Interviewer: What does the starting design look like on its target, a NADAR family protein from Alteromonas?

The target sequence is MGEGIEEIRFYRANEKPYGAFSNLSRWPVIFEGIEYPTAEHAYQAGKARKPAVRDWILSAPSPSLVAMAAHGLYYWDIVPGWSKNKFTRMKHILIAKYTQHPELRALLDSTGDARLVESATVDNEVNRTWGEVNGKGKNMLGVLLMEVREELRQDAQSEKKRA

The starting minibinder, 81 residues long, is ERALKRLLRRLARENDIDISDDTMDRILRALREEAEEHGLSDDEIKTMLRFFVRVLVVVVKKNRSESVEEVVESFLDILQQ

Structure prediction before any mutation:
């Protein structure tokens, strides 16, 4: 099924099948005891240092507006160390997302060893960090997805040994 | 429809944000598409629009090196993702 494909690019949450890899896609995730409508909600909930600011961000009527609201935070409202810790948070959320939804786990596994790339269209710092614009960027969402893919495969092999 | 555009125009004016008529139409089209995908009521669409403008104002005031149109382009990209 992903056999022979070296690279899979995704961006828009409503594209099939790989739009599901977008954090904005409508896959609820339970994280740290809280159910969030999307991975984006779960991720941005960790950015604000004050509960009132977090609640304001999460009051956004869509995951896109959650992302936009969090983008507007001044440095004094952002959790110290966020610039580094955000990647660990995202990875833990992705593990939760792909563990909690068997069809997503299967989709991720079906990508084989293909390089996964969030292929954004607007050139800005956020898109170059989490994805690529015209082949340039850190593609951290893709990197973390590939890490999660491998970890879930190892878990599945351990589960088969015990069964 | 025309009520949402009047609201957007009023909110932009109240916050000293200059948004072209074409850009207003693009914002409204993107918000309607998002609202339709999520089954939102007309009141919920107005809530989205007010929230959109509040965030736009915050980001524009924070990032003085970008024009309002550049910020809107980034927001529309996220909104259509």
């Amino acid at each position: 099924m992903g056999e022979g494909i070296e690279e899979i690019r995704f961006y828009r949450a409503n594209e099939k099948p790989y739009g599901a890899f977008s954090n904005l896609s409508r896959w609820p995730v339970i994280f740290e005891g809280i159910e969030y409508p999307t991975a984006e909600h779960a991720y941005q909930a960790g950015k604000a240092r004050k509960p009132a600011v977090r609640d304001w961000i999460l009051s956004a009527p869509s995951p896109s507006l959650v992302a936009m609201a969090a983008h507007g935070l001044y440095y004094w409202d952002i959790v110290p160390g966020w610039s580094k810790n955000k990647f660990t948070r995202m990875k833990h959320i992705l593990i939760a997302k792909y563990t909690q939804h068997p069809e997503l786990r299967a989709l991720l596994d079906s990508t084989g060893d293909a390089r996964l790339v969030e292929s954004a269209t607007v050139d800005n710092e956020v898109n170059r960090t989490w994805g690529e614009v015209n082949g340039k960027g850190k593609n951290m969402l893709g990197v973390l997805l590939m890490e999660v893919r491998e970890e879930l495969r190892q878990d599945a092999q351990s589960e088969k040994k015990r069964a | 429809e025309r009520a949402l555009k009047r609201l957007l125009r009023r909110l932009a004016r109240e916050n000293d944000i200059d948004i072209s008529d074409d850009t207003m139409d693009r914002i409204l089209r993107a918000l309607r598409e998002e609202a339709e995908e999520h089954g939102l009521s007309d009141d919920e669409i107005k809530t989205m629009l007010r929230f959109f403008v509040r965030v736009l104002v915050v980001v524009v005031k924070k990032n003085r090196s970008e024009s309002v149109e550049e910020v809107v382009e980034s927001f529309l990209d996220i909104l259509q993702q």

Designer: The structures and binding effects here are all computational predictions, with nothing measured. The binder's third helix lays Met48, Phe51, Phe52 and Val55 across a hydrophobic patch that includes target Trp56, Pro61, Leu65, Met68 and Ala69. From the fourth helix, Phe75, Ile78 and Leu79 gather around that same Met68. On the second helix, Glu34 and His38 hydrogen-bond to target Ser62 and Arg26, respectively, while the binder's tail reaches target Tyr11 and Arg12.

Interviewer: What happens with I78V in the binder?

Designer: The mutant is predicted to bind about as well as the start. Valine is one carbon smaller but still rests against target Ser64 and Met68. The position's backbone hydrogen bond to Ser64 goes, as do binder Glu34's contacts with target Ser62, at no evident cost. The start remains the running best.

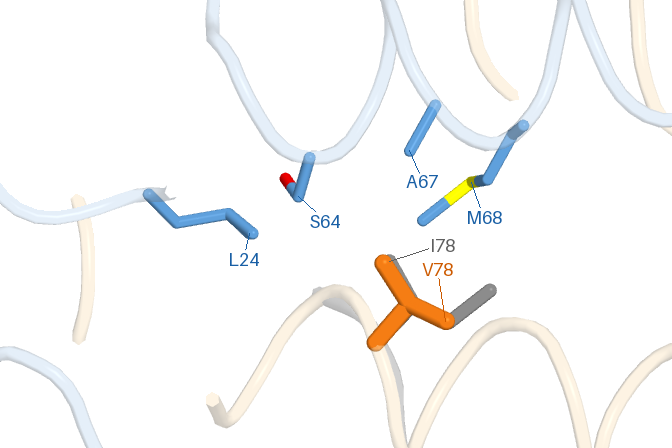
I78V with target Leu24, Ser64, Ala67 and Met68, showing the old side chain in gray, the new one in orange and target residues in blue. Only one of the repeated predictions is pictured each time, with dashes for its possible hydrogen bonds; a bond that most other predictions lack is treated as absent in the text.

Interviewer: And V59M?

Designer: Expected binding is essentially unchanged. On the third helix, valine only grazes target His71 and Gly72, whereas the longer methionine settles against both. The added contact brings no clear benefit, so valine stays.

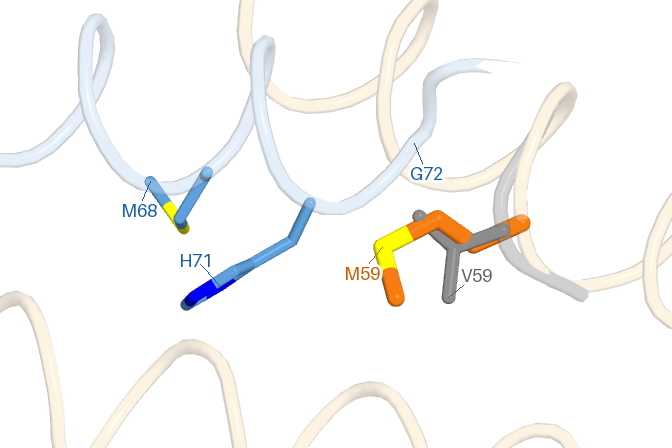
V59M beside target Met68, His71 and Gly72.

Interviewer: How does T47P fare?

Designer: It is predicted to bind better and becomes the running best. Neither threonine nor proline has a steady target contact from this third-helix position. Elsewhere, binder Glu34 gains hydrogen bonds to the side chain and backbone of target Ser64, and binder His38 meets target Pro63. Proline restricts the backbone and may adjust how the neighboring helix sits, though that is an inference.

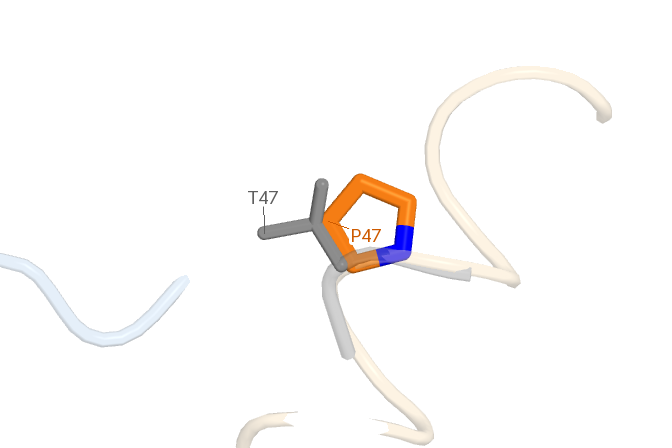
T47P, with no target residue close enough to be drawn.

Interviewer: With Pro47 in place, what about R54L?

Designer: Predicted binding stays level. Leucine lies against target Trp56 from the third helix, as arginine does, which suggests that this contact needs no positive charge. The substitution is not carried forward.

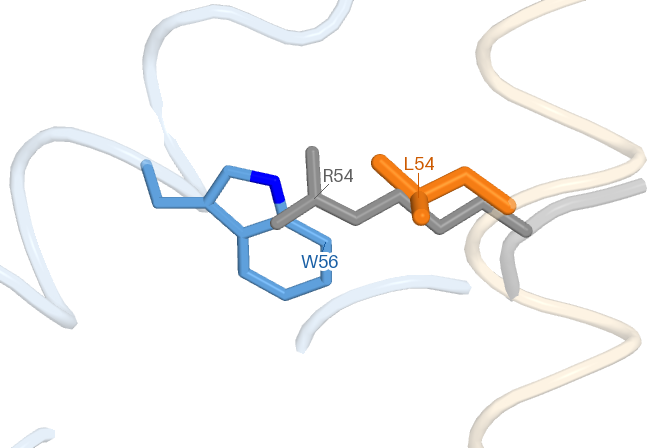
R54L next to target Trp56.

Interviewer: What do F51D and L79T do together?

Designer: This mutant is expected to be a far weaker binder and is dropped. In the running best, Phe51 covers target Trp56, Ala60, Pro61, Leu65 and Ala69, and binder Leu79 touches target Met68. The mutant cannot be placed reliably on the target. Burying a charge or a hydroxyl against a nonpolar surface is probably costly, but the two effects cannot be separated.

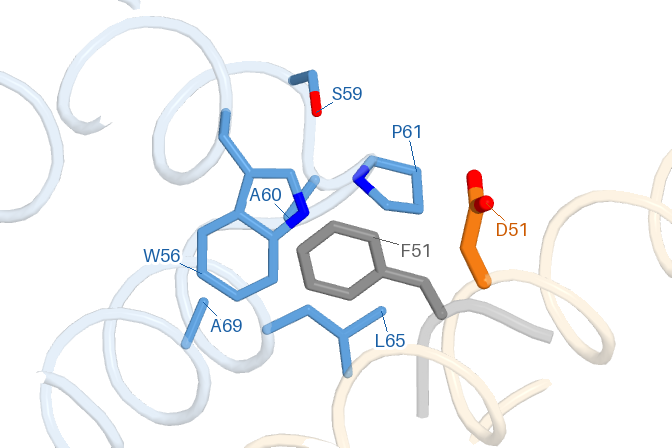
F51D among target Trp56, Ala60, Pro61, Leu65 and Ala69.

Interviewer: How about S74V?

Designer: It is predicted to bind much like the running best. This fourth-helix serine skims target Asn124, and valine skims target His71 instead. Neither engages the surface closely, and serine is retained.

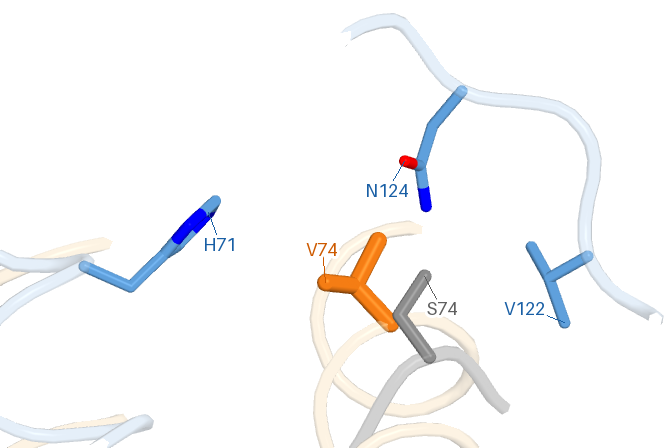
S74V near target His71, Val122 and Asn124.

Interviewer: And F51N combined with R54G?

Designer: The pair is predicted to bind far worse and is not kept. No dependable bound arrangement emerges once Phe51's ring and Arg54's side chain, both resting on target Trp56, are removed. Asparagine is small and polar, and glycine can destabilize a helix. Both mutants lacking Phe51 fare badly, which points to that ring, although each carries another substitution.

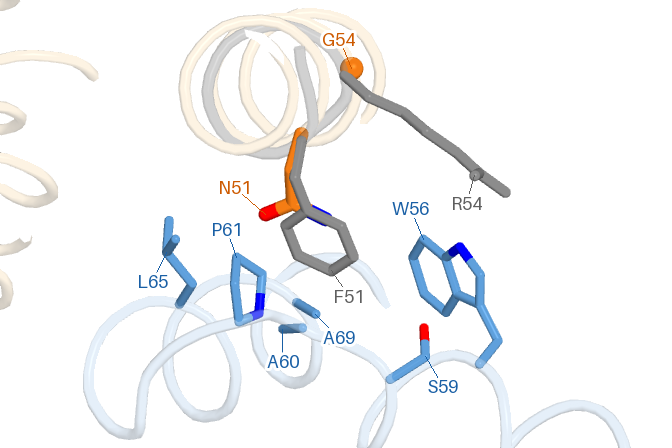
F51N and R54G with target Trp56, Ala60, Pro61, Leu65 and Ala69.

Interviewer: What is the outcome for E34F?

Designer: A weaker binder is expected, so the running best stands. On the second helix, glutamate hydrogen-bonds to target Ser62 and Ser64. Phenylalanine cannot make those bonds and only brushes the serines and target Arg26. Binder His38 also loses contact with target Pro63. This site seems to need a polar partner.

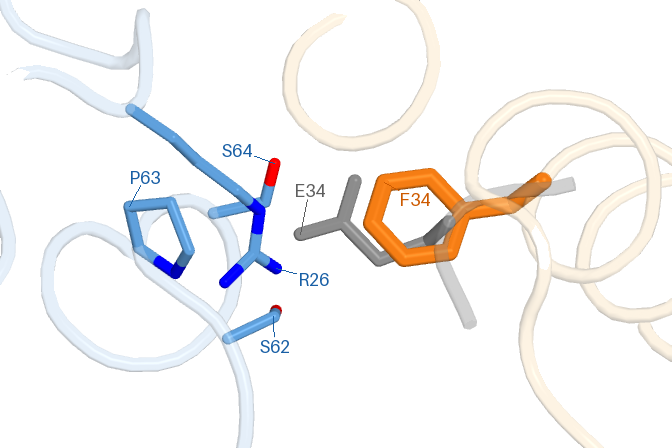
E34F beside target Arg26, Ser62, Pro63 and Ser64.

Interviewer: And E34D, at the same position?

Designer: This mutant is predicted to bind far better and becomes the running best. Aspartate hydrogen-bonds to both target serines with a side chain one carbon shorter. Binder Glu37 now lies against target Arg12, forms a salt bridge with it and bonds to the backbone of target Ala13. The shorter reach may seat the helix more favorably. That apparently outweighs the loss of binder Phe52's contact with target Leu65, and of hydrogen bonds from binder Lys62 and Asp77 to target Leu73 and Tyr11, respectively.

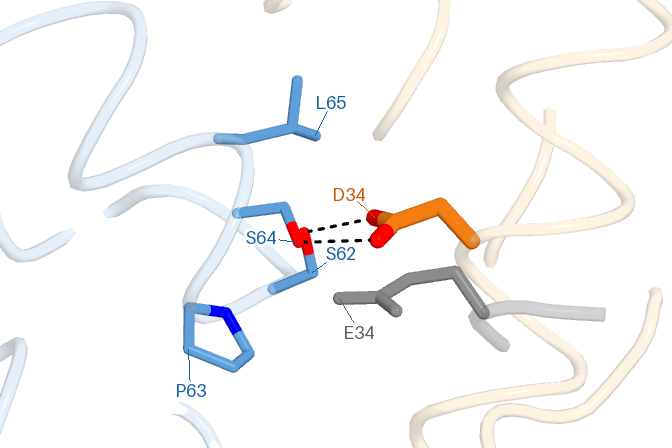
E34D with target Ser62, Pro63, Ser64 and Leu65.

Interviewer: On the design carrying Pro47 and Asp34, what does E33D do?

Designer: It leaves expected binding about where it is. The same shortening, one position along, involves a residue with no lasting target contact in either form. Binder His38 gains a hydrogen bond to the backbone of target Leu24 without a clear benefit, and Glu33 stays.

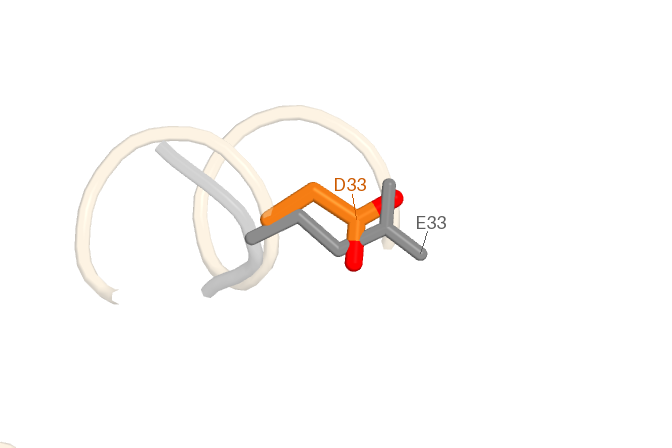
E33D, with no target residue near enough to show.

Interviewer: What about D34T?

Designer: The mutant is expected to be a far weaker binder, so Asp34 is retained. Threonine makes only glancing contact with target Ser62 and Ser64, and the binder shifts. Its Glu37 lets go of target Arg12 and Ala13, and new contacts with target Arg26 and Ser62 do not compensate. Polarity alone seems insufficient: of the residues tried here, only those with a carboxylate hold the serines.

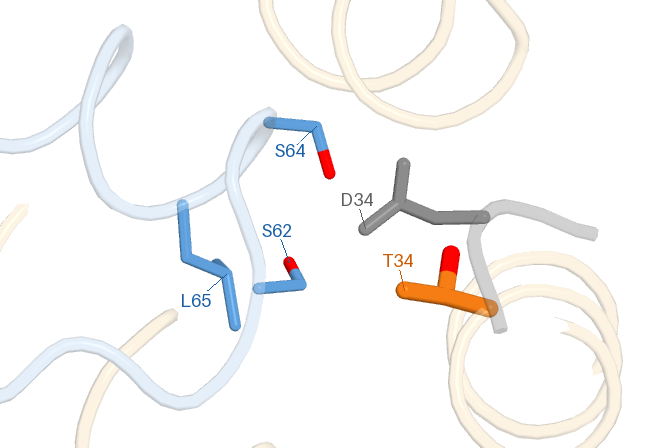
D34T near target Ser62, Ser64 and Leu65.

Interviewer: How does H38F with R54Q compare?

Designer: It is predicted to bind about equally well. Phenylalanine keeps histidine's contacts with target Leu24 and Pro63 and leans on target Ala13 and Arg26, but gives up the hydrogen bond to target Ser64. Glutamine stays against target Trp56 and adds a hydrogen bond to it. Gains and losses may cancel, and neither substitution is kept.

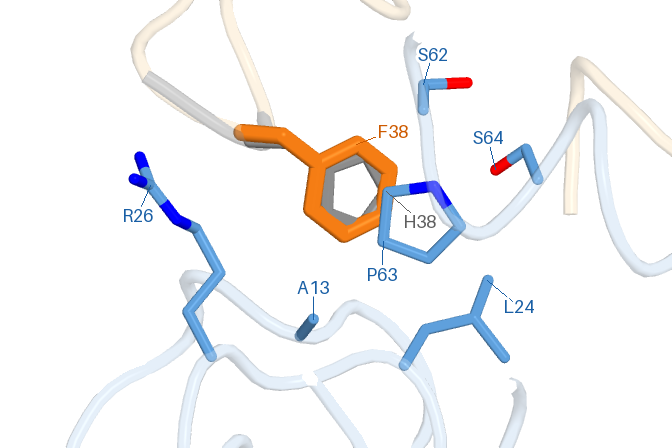
H38F among target Ala13, Leu24, Arg26, Pro63 and Ser64.

Interviewer: What happens with Q80I and Q81R?

Designer: Together they are expected to make a stronger binder, the new running best. At the end of the fourth helix, Ile80 keeps glutamine's backbone hydrogen bond to target Arg12, adds one to target Tyr11 and touches target Val122. Binder Gln81 has only faint contacts by this stage, whereas Arg81 lies along target Tyr11 and Leu24 and pairs its backbone with those of target Thr121 and Val122. Binder His38 loses its backbone bond to target Arg26. The tail appears better anchored, though neither substitution can take the credit alone.

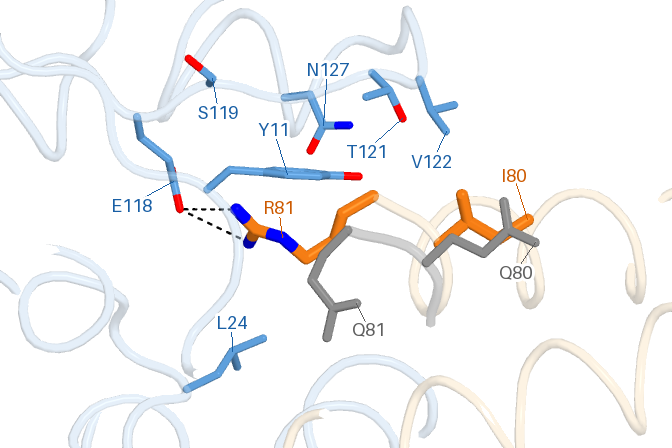
Q80I and Q81R with target Tyr11, Leu24, Glu118, Thr121 and Val122.

Interviewer: With that tail carried forward, what about R54Y?

Designer: No real change in binding is predicted. Tyrosine takes over arginine's contact with target Trp56, and an aromatic ring offers no apparent advantage there. Arg54 remains.

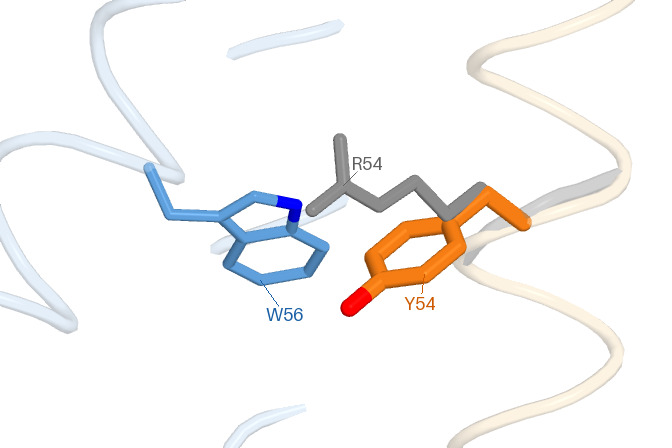
R54Y beside target Trp56.

Interviewer: And E37Q?

Designer: This mutant is expected to match the running best, which keeps Glu37. The neutral amide loses the salt bridge to target Arg12, but still contacts target Arg12, Ala13 and Asn14 and bonds to Ala13's backbone. Binder Arg81 also gains a backbone hydrogen bond to target Asn127. The salt bridge therefore looks dispensable in this setting.

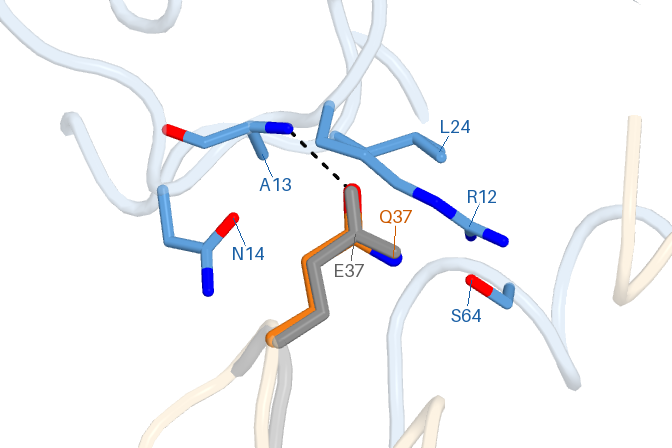
E37Q near target Arg12, Ala13 and Asn14.

Interviewer: What do K62R and S65G do as a pair?

Designer: Predicted binding is much the same. From the third helix, arginine reproduces lysine's contact with target Tyr74 and its salt bridge to target Asp77, as suits another long, positive side chain. Binder position 65 sits in a loop, with no steady target contact before or after. Neither substitution goes forward.

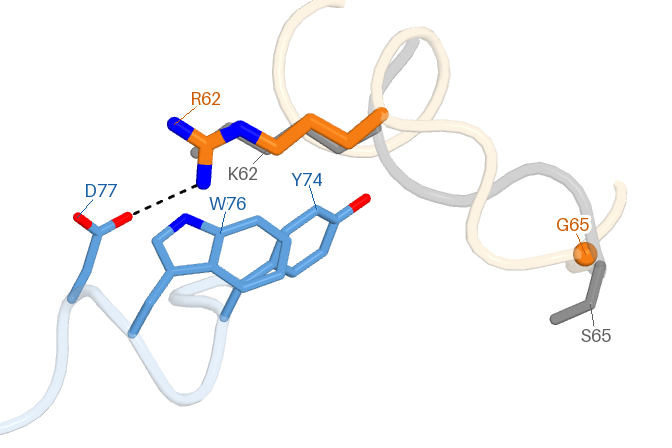
K62R and S65G with target Tyr74, Trp76 and Asp77.

Interviewer: How about R54Q together with S74D?

Designer: The mutant is predicted to bind neither better nor worse. Gln54 again adds a hydrogen bond to target Trp56, while the binder's Asp74, like the serine it replaces, hardly reaches target His71. An extra hydrogen bond need not help, perhaps because it replaces one to water. The running best is unchanged.

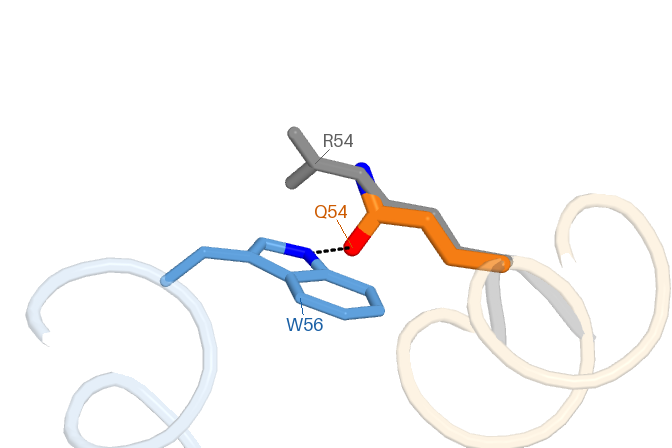
R54Q next to target Trp56.

Interviewer: What does E33D do now that the tail is different?

Designer: Expected binding again holds steady. Neither glutamate nor aspartate makes a persistent target contact from this position, and the charge is the same. Glu33 stays.

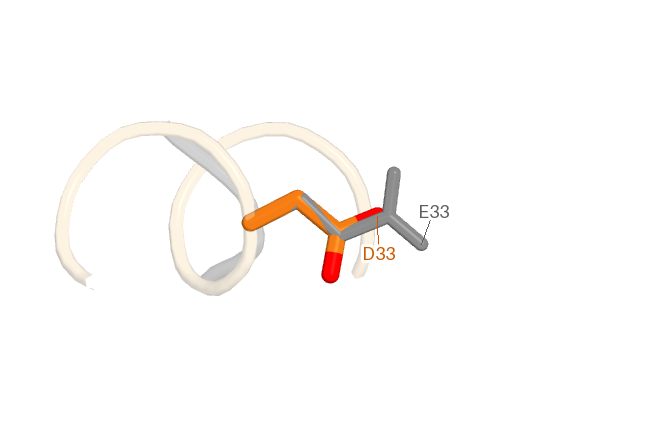
E33D, with no target residue within drawing distance.

Interviewer: Which design is best overall?

Designer: The one carrying E34D, T47P, Q80I and Q81R. It is predicted to bind far better than the start, with a confidently modelled interface.

Its sequence is ERALKRLLRRLARENDIDISDDTMDRILRALREDAEEHGLSDDEIKPMLRFFVRVLVVVVKKNRSESVEEVVESFLDILIR

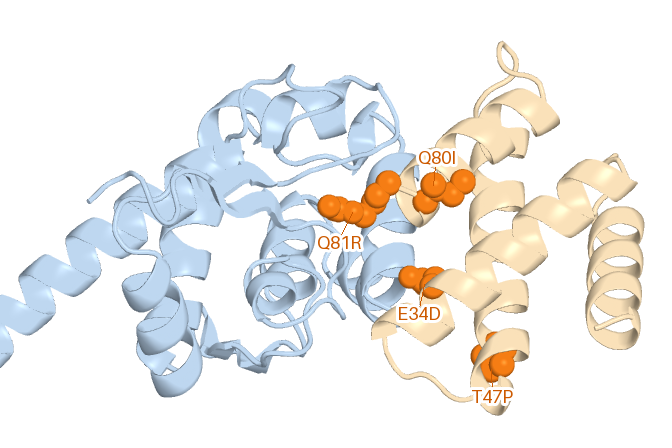
The whole final complex, with the target in pale blue, the binder in pale orange and side chains that differ from the start as orange spheres.

Interviewer: So what does this target want from a binder?

Designer: The predictions favor a hydrophobic center with well-placed polar groups beside it. Binder Met48, Phe51, Phe52, Val55, Phe75, Ile78 and Leu79 cover the patch around target Leu65 and Met68. At binder position 34, a short carboxylate best suits target Ser62 and Ser64. Binder Pro47 appears to help indirectly, and the Ile80 and Arg81 pair secures the tail near target Tyr11 and Val122.

Other binder positions are more tolerant. Position 54 accepts arginine, leucine, tyrosine or glutamine, 37 accepts an acid or an amide, and 62 keeps its salt bridge as lysine or arginine. The substitutions tried at 33, 59 and 74 offer no predicted gain. The predictions argue against a bulky ring or threonine at 34, and against combinations that put a small polar residue at 51 while also trimming 54 or making 79 polar.